# Substitutions in a minibinder against endodeoxyribonuclease RusA

The target was endodeoxyribonuclease RusA from Bifidobacteriaceae, a member of a family of enzymes that resolve Holliday junctions. The sequence used may represent one domain of the protein. The site comprised an exposed β-strand edge, the adjoining face of the sheet and a nearby helix.

Target sequence: MQALTLIIPRPPVPKGRPRVYKGRGVTPERTRREEQAIRDIFREEYPDFTPLTGRLLVTCQFWMPRNGRPDVDNLLKLVTDSLNGLAYKDDEQIELLMGIRHLPDRKVPGRNGKPRWRKAGDPLTCCGEPYEPHTSIRIEETINQEGNQS

Starting minibinder sequence (88 residues): MILKIDIYPKKNGVLIEIEKENGGKLRIDLFREPDGTYQIPLTNEDGYLAVRFSDKKLYEESAEMLKNVLDMTLEEVAEQIREIYLSR

Here is the predicted structure of the unmutated complex.
Amino acid sequence: MQALTLIIPRPPVPKGRPRVYKGRGVTPERTRREEQAIRDIFREEYPDFTPLTGRLLVTCQFWMPRNGRPDVDNLLKLVTDSLNGLAYKDDEQIELLMGIRHLPDRKVPGRNGKPRWRKAGDPLTCCGEPYEPHTSIRIEETINQEGNQS
Amino acid sequence: MILKIDIYPKKNGVLIEIEKENGGKLRIDLFREPDGTYQIPLTNEDGYLAVRFSDKKLYEESAEMLKNVLDMTLEEVAEQIREIYLSR
Repeated sequence: MQALTLIIPRPPVPKGRPRVYKGRGVTPERTRREEQAIRDIFREEYPDFTPLTGRLLVTCQFWMPRNGRPDVDNLLKLVTDSLNGLAYKDDEQIELLMGIRHLPDRKVPGRNGKPRWRKAGDPLTCCGEPYEPHTSIRIEETINQEGNQS
Repeated sequence: MILKIDIYPKKNGVLIEIEKENGGKLRIDLFREPDGTYQIPLTNEDGYLAVRFSDKKLYEESAEMLKNVLDMTLEEVAEQIREIYLSR
């Protein structure tokens, strides 16, 4: 089985805590918007996809727009909740979940080539390589692989 | 290439901090959450890798492999853990 991949060309967003309003839970607008965007992108890339039913490995890479401390677990939760019922039937199928959070370099080349602190408006780089904020998602199903290895 | 290794026992796990001669640092946190999931978050100068397992045996095998991953990128560590998972 080959890997299912998806690119979310948007700055990564962590899962927000639901708020209570007039006796009912309300998902923060930022969370709801991002979850819908991920679902829309998945449906466009994989129209009529039959959700996977096997055991899964999910790997996400989060390319951050700024240095900070967003919890990778909350970044992962937004992704896995968004794809529940689309890429797979139930996130309980995920046996191994990995997430890498990539942070932008703190220093960039300055005047005369000497390093300086990165400022707003400077291009984002990670280990010197330019990037735009995004999330890459890889989902692999392993139903038959362990059965073929004795 | 290792300058020092610090190991801090915890109630539900262990924290390993490694300082490399080049100034790089590697932090490996091995623990079990109260909900029963197993985690090995790793932090180095380039970023943060979260790893979450539903299987105790997979966690133990992955933790043992980490004794040998001092010079690997976070992507290389994730690939090694993936290989352990797939070899089952």

All structures and effects on binding came from a structure prediction model, so they are presumably sensible estimates but were not measured.

In the starting model, binder residues Y48 to S54, mostly in the fifth strand, ran along target residues E95 to R101 and paired with them through backbone hydrogen bonds. The binder's second helix lay across target L57, L96, M98 and I100. Each round was compared with the baseline, meaning the best design up to that point. All substitutions were in the binder.

## The second helix and its surroundings

Round 1 made Y85H, near the end of the second helix, and predicted binding was much weaker. Y85 had rested against target L57, E95, L96 and T142 and formed a hydrogen bond to E95. The variant could not be placed reliably on the target. Histidine is shorter and more polar, and probably covered the two leucines less well.

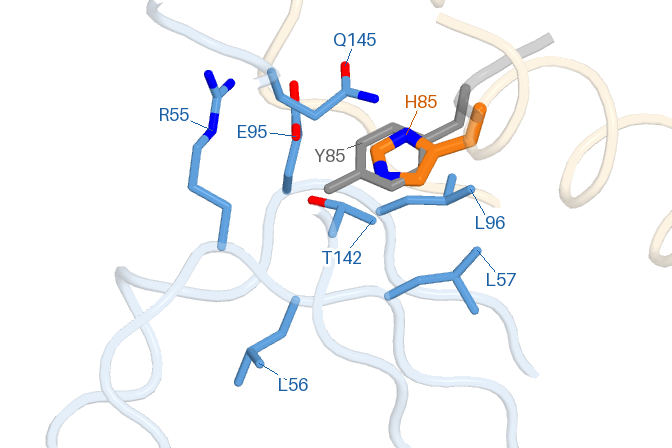
Binder substitution Y85H, with the old side chain in gray, the new one in orange and target residues, including L57, E95, L96 and T142, in blue. These views use one predicted model apiece and draw its polar contacts as dashes; the description keeps to bonds found in a majority of the models.

In round 2, A78M, L86S and R88N together were predicted to impair binding. On the helix, A78 had contacted target M98 and L86 had grazed target T142, while R88 in the tail had only brushed target E95. No dependable model of the complex emerged, and the loss could not be assigned to one substitution.

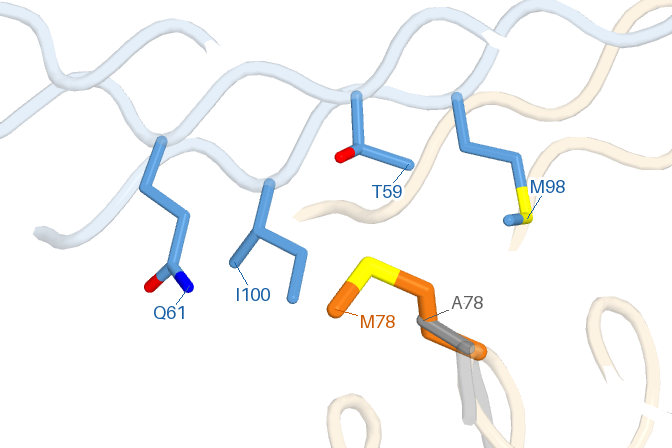
Binder A78M beside target T59, Q61, M98 and I100.

The helix substitution R82K, in round 3, was predicted to be neutral. Like arginine, lysine touched target L57 and formed a salt bridge with target E140 while lying near the positive target R138, which suggested that either long, basic side chain would serve. Elsewhere, binder R52 gained a salt bridge with target D73, and binder S54 lost its backbone hydrogen bond to target E95. The baseline kept R82.

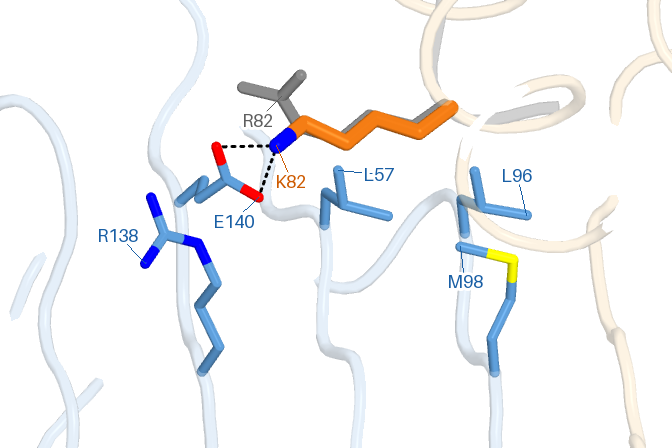
Binder R82K with target L57, R138 and E140.

With Y85K in round 4, the design was predicted to bind much more weakly. Its position on the target was uncertain. Lysine could in principle pair with target E95, but its flexible chain was presumably a poor replacement for a broad ring over target L57 and L96.

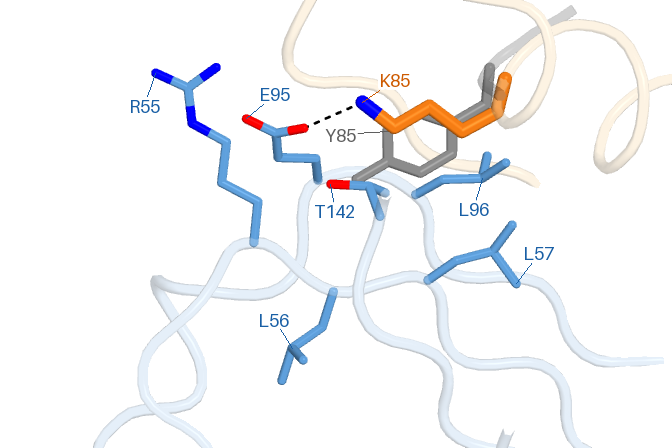
Binder Y85K among target R55, L57, E95 and L96.

Round 5 introduced E75L, early in the helix, and left predicted binding about the same. E75 had contacted target H102, whereas leucine lay against target I100, and binder L74 lost its own contact with that residue. One hydrophobic contact thus appeared to replace another. The salt bridge from binder R52 to target D73 formed again, but the substitution was not retained.

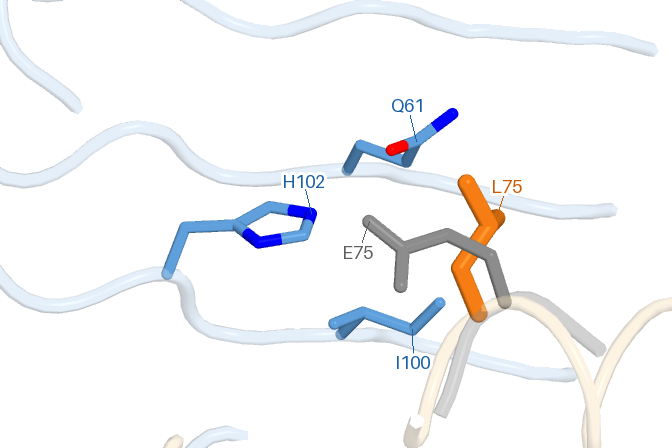
Binder E75L near target Q61, I100 and H102.

Round 6 combined L15H, E45K and Y85F, a set expected to reduce affinity. Neither L15, in the second strand, nor E45, in a loop, had made lasting contact with the target. Phenylalanine kept the ring at position 85 but lacked the hydroxyl for bonding to target E95. That loss, or an effect of the other substitutions on the binder's fold or charge, could have been responsible, but the modelled complex was too uncertain to tell.

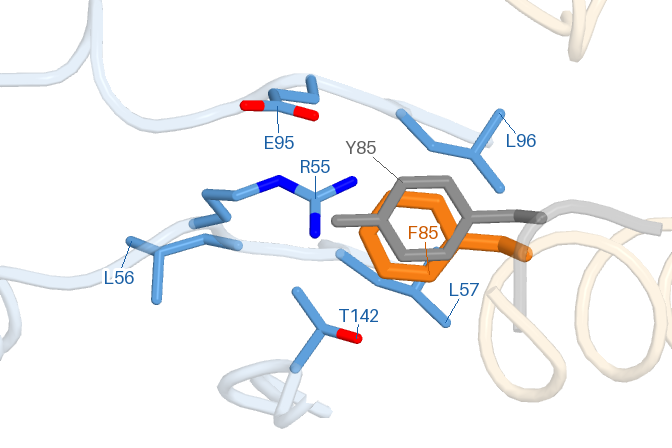
Binder Y85F with target L57, E95, L96 and T142.

## The paired strand and the helix beside it

In round 7, Y48F, L49A and R82D were predicted to be strongly deleterious. In the baseline strand, Y48 had contacted target V72 and R101, and L49 had met target I100. The variant had no reliable placement. Alanine probably gave up hydrophobic contact, and aspartate at helix position 82 would face target E140 with a like charge in place of a salt bridge, although these effects were not separated.

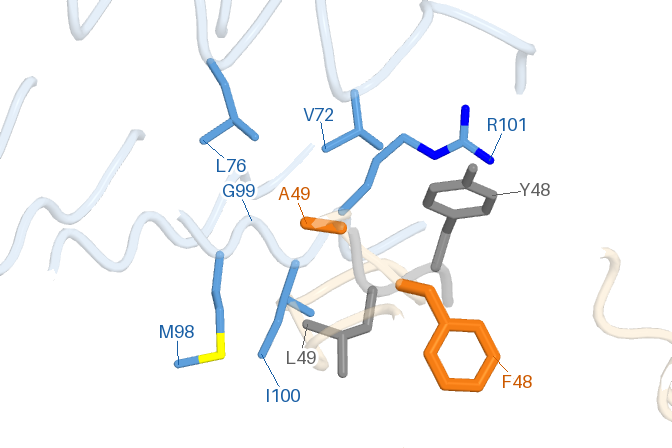
Binder Y48F and L49A, with the variant laid onto the earlier design's pose, near target V72, I100 and R101.

In round 8, Y48K was predicted to improve binding greatly. Lysine preserved the contact with target V72 and the backbone hydrogen bond to target R101, gave up the tyrosine's packing against R101, and formed a salt bridge with target D71. A positive charge plausibly suited this acidic stretch of the target.

Binder D46 also gained a backbone hydrogen bond to target L103. Binder R52 paired with target D73 and binder S54 released target E95, but both shifts had occurred without benefit in round 3. The Y48K variant became the baseline.

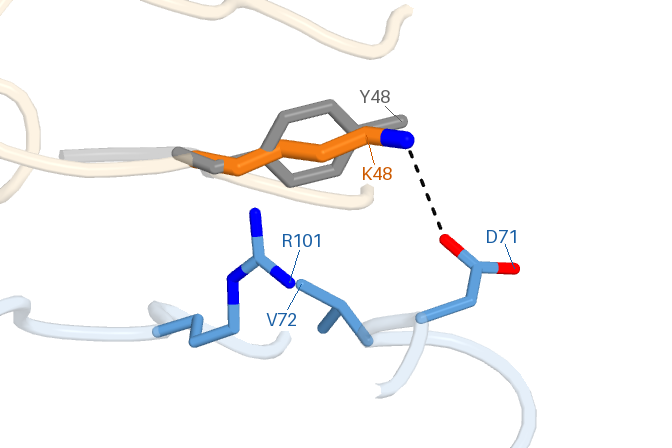
Binder Y48K beside target D71, V72 and R101.

Round 9 added G47Y, A78M and Y85I, and predicted binding was far weaker. G47, at the start of the strand, had only skimmed target R101 and L103, and A78 had touched target M98. The new contacts could not be established. Isoleucine offered neither the ring nor the hydroxyl of Y85, so the result agreed with earlier losses at that position, though the other substitutions may have contributed.

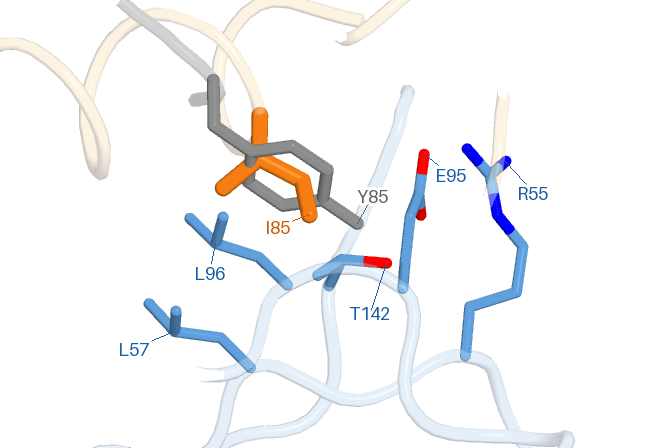
Binder Y85I with target L57, E95, L96 and T142.

The round 10 substitutions, V51L, I81F and Y85E, were expected to reduce affinity sharply. In the strand, L51 maintained valine's contact with target M98. In the helix, F81 made only marginal contact with target L96 and M98, both of which isoleucine had engaged. E85 kept the tyrosine's neighbours but lost the hydrogen bond and brought negative charge near target E95, as did binder D55. Repulsion and poorer packing were both plausible causes.

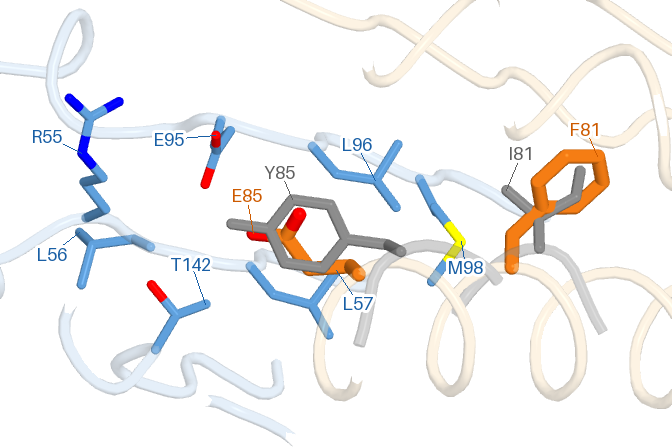
Binder Y85E and I81F near target L57, E95, L96 and M98.

Round 11 tested I81L alone, which was predicted to impair binding severely. Leucine still reached target M98 but no longer met target L96, and the return of the backbone bond between binder S54 and target E95 did not compensate. Because leucine and isoleucine match in size and are both hydrophobic, the position of the branch probably determined the fit.

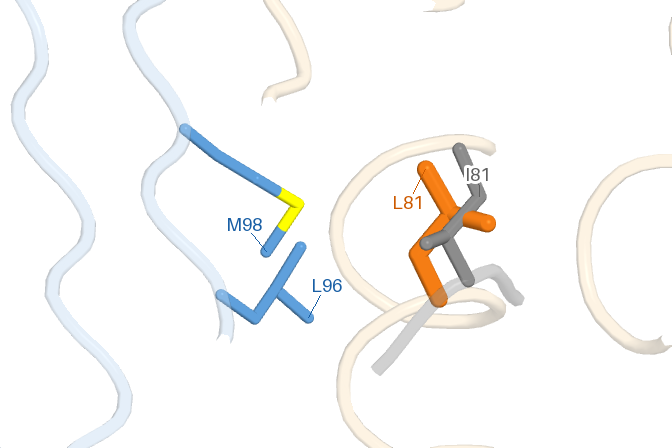
Binder I81L beside target L96 and M98.

The strand variant of round 12, carrying G47N, A50V and V51E, was predicted to bind far more weakly. A50 had contacted target V72 and formed a backbone hydrogen bond with target G99, while V51 had lain against target M98. The binder now adopted a different pose, in which none of the substituted residues held a consistent contact. A charge facing the hydrophobic target M98 may have disfavored the original arrangement, but V51E was not tested alone.

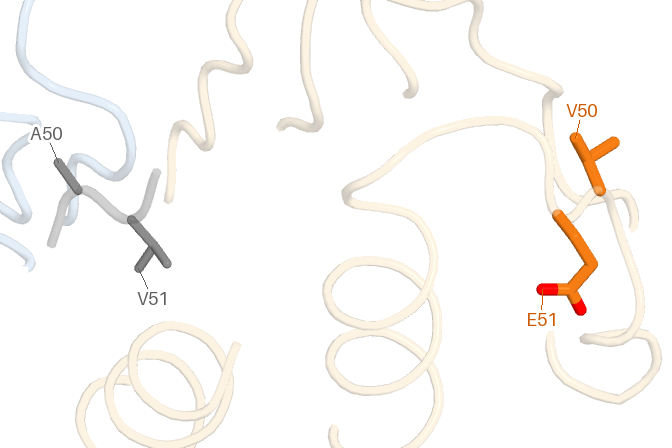
Binder A50V and V51E, with the old binder laid onto the new pose and no target residue close enough to be drawn.

## Side chains over the target's sheet

Predicted binding was essentially unchanged by E75S in round 13. In this baseline, E75 contacted target I100 and H102, whereas the shorter serine only brushed those residues and target Q61. Together with E75L, this suggested that position 75 contributed little. Glutamate stayed in the baseline.

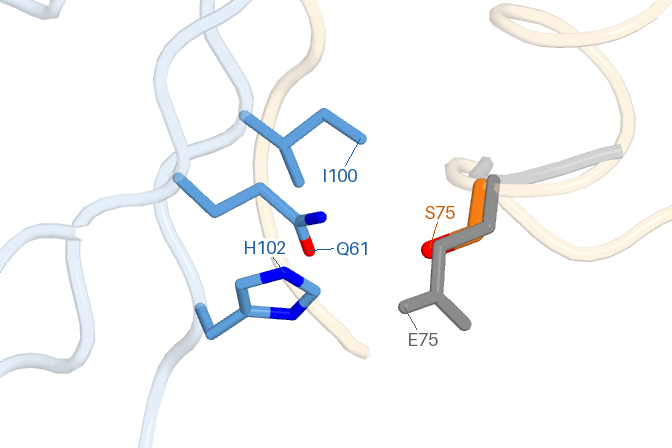
Binder E75S with target Q61, I100 and H102.

Round 14 made A78M on its own, and it was predicted to be neutral. Methionine extended alanine's contact with target M98 to target T59, Q61 and I100, while binder R52 lost its salt bridge with target D73. The wider contact brought no net gain, and A78 was kept. The result pointed to the accompanying substitutions as the likelier causes in rounds 2 and 9, although round 2 had used an earlier baseline.

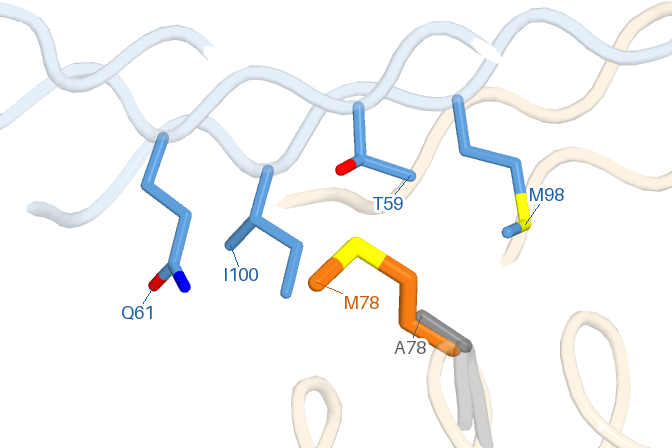
Binder A78M among target T59, Q61, M98 and I100.

In round 15, R52F, L74F and A78Q were expected to reduce affinity substantially. F52 kept the strand's backbone bond to target L97 and touched target D73, L76 and L97, but could not form arginine's salt bridge. F74 still met target I100. Q78 contacted target T59, M98 and I100 and hydrogen-bonded to target Q61, while binder E75 lost contact with target H102. These contacts did not clearly explain the result, since the R52 salt bridge had been lost without net cost in round 14.

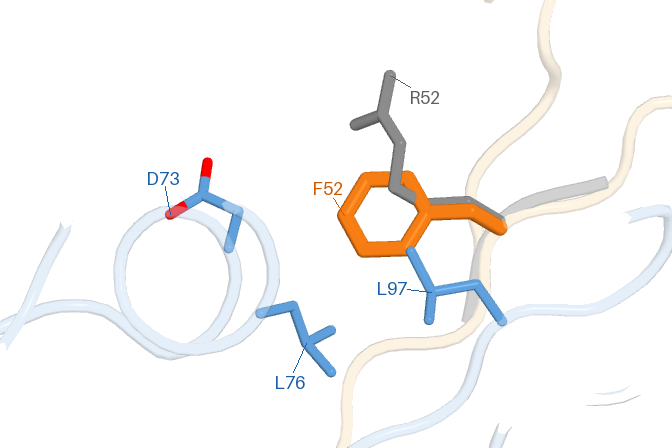
Binder R52F near target D73, L76 and L97.

Round 16 brought together L49V, A50F and A78F, and predicted binding was much weaker. The original residues had contacted target I100, V72 and M98, respectively, and no trustworthy complex was obtained for the variant. Two rigid rings in place of alanines may have crowded the interface, and the shorter valine may have reached target I100 less well.

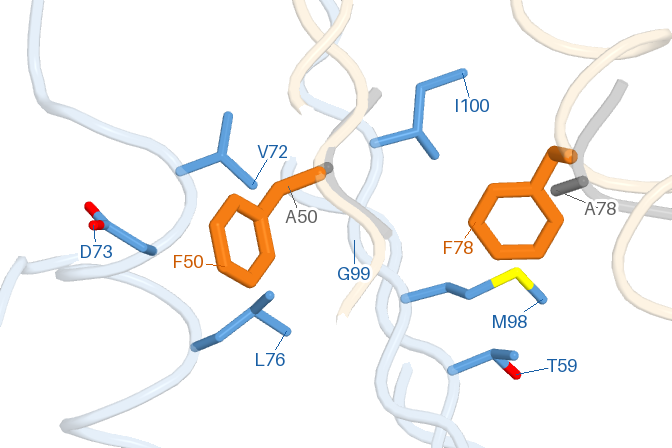
Binder A50F and A78F with target T59, V72, L76, M98 and I100.

## The paired strand and the loop leading into it

Round 17 combined L3K, P41E and D46T, and the design was predicted to bind more tightly. In the loop, T46 kept the backbone hydrogen bond to target L103 and added a contact with target C127, which threonine's methyl group may have favored. Position 3, in the first strand, remained without lasting target contact, and E41, in the fourth, came near the like-charged target D73. Binder S54 regained its backbone bond to target E95 and also bonded to that backbone through its side chain. No substitution could be credited individually, and all three entered the baseline.

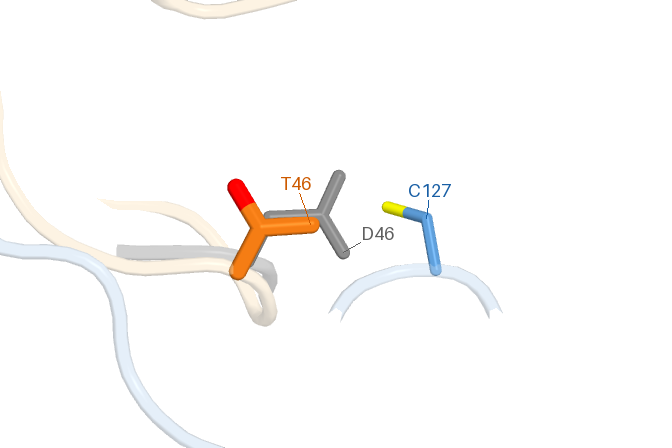
Binder D46T beside target C127.

Round 18 combined G47L, L49G and A50V, which were predicted to be highly deleterious. The binding arrangement was left unresolved. Glycine at position 49 removed the side chain that had met target I100 and probably loosened the strand. Added bulk at position 47, near target R101 and L103, or β-branching at position 50, beside target V72, may also have interfered.

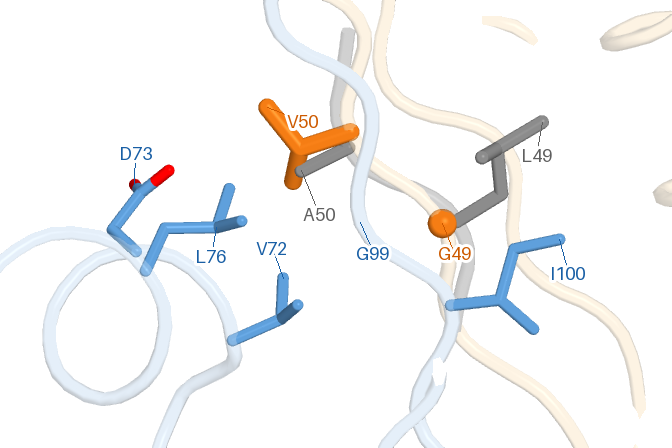
Binder A50V and L49G near target V72, G99 and I100.

In round 19, A50L was expected to have little effect on affinity. Leucine preserved the backbone bond to target G99 and the contact with target V72, and also reached target D73, which binder E41 no longer approached. Position 50 therefore seemed able to hold more than a methyl group, so size there was unlikely to be the whole explanation for the losses in rounds containing A50V or A50F. The substitution was not carried forward.

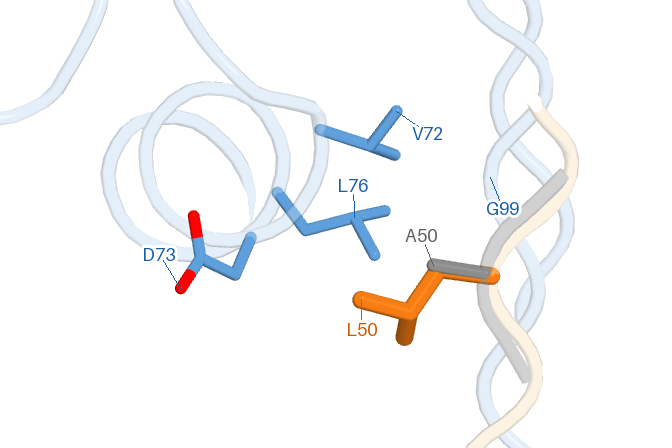
Binder A50L with target V72, D73, L76 and G99.

## The interface as a whole

The best design was that of round 17. It carried L3K, P41E, D46T and Y48K, and was predicted to bind much more tightly than the starting design, with a confidently modelled interface.

Final sequence: MIKKIDIYPKKNGVLIEIEKENGGKLRIDLFREPDGTYQIELTNETGKLAVRFSDKKLYEESAEMLKNVLDMTLEEVAEQIREIYLSR

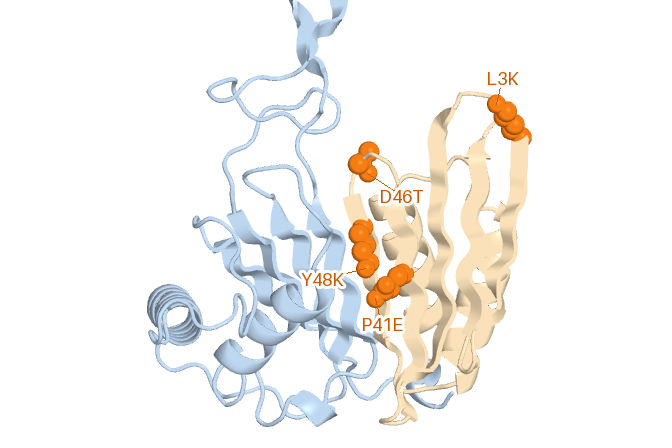
The whole final complex, with the target in pale blue, the binder in pale orange and side chains that differ from the start as orange spheres.

The predictions favored a binder that extended the target's sheet, with backbone hydrogen bonds from binder positions 46, 48, 50, 52 and 54 to target L103, R101, G99, L97 and E95. Lysine in place of tyrosine at position 48 gave the clearest predicted gain. In the final model it lay against target P70 and V72 without the D71 salt bridge, so that particular pairing may not be essential. Threonine at position 46 was favored only as part of a group.

Over the sheet, the favored design set hydrophobic binder residues L49, V51, F53, L74 and I81 against target L96, M98 and I100. The strongest evidence supported β-branched isoleucine at position 81 and tyrosine at position 85, whose ring covered target L57 and L96 while its hydroxyl was available to target E95. Position 82 accepted arginine or lysine opposite target E140. Leucine at position 50, leucine or serine at 75 and methionine at 78 were tolerated without predicted benefit.

The predictions argued against replacing binder Y85 or I81, even with similar residues. On the less direct evidence of combined substitutions, they also disfavored shortening L49, placing acidic residues at positions 51 or 82, and introducing aromatic rings at positions 50, 52 or 78.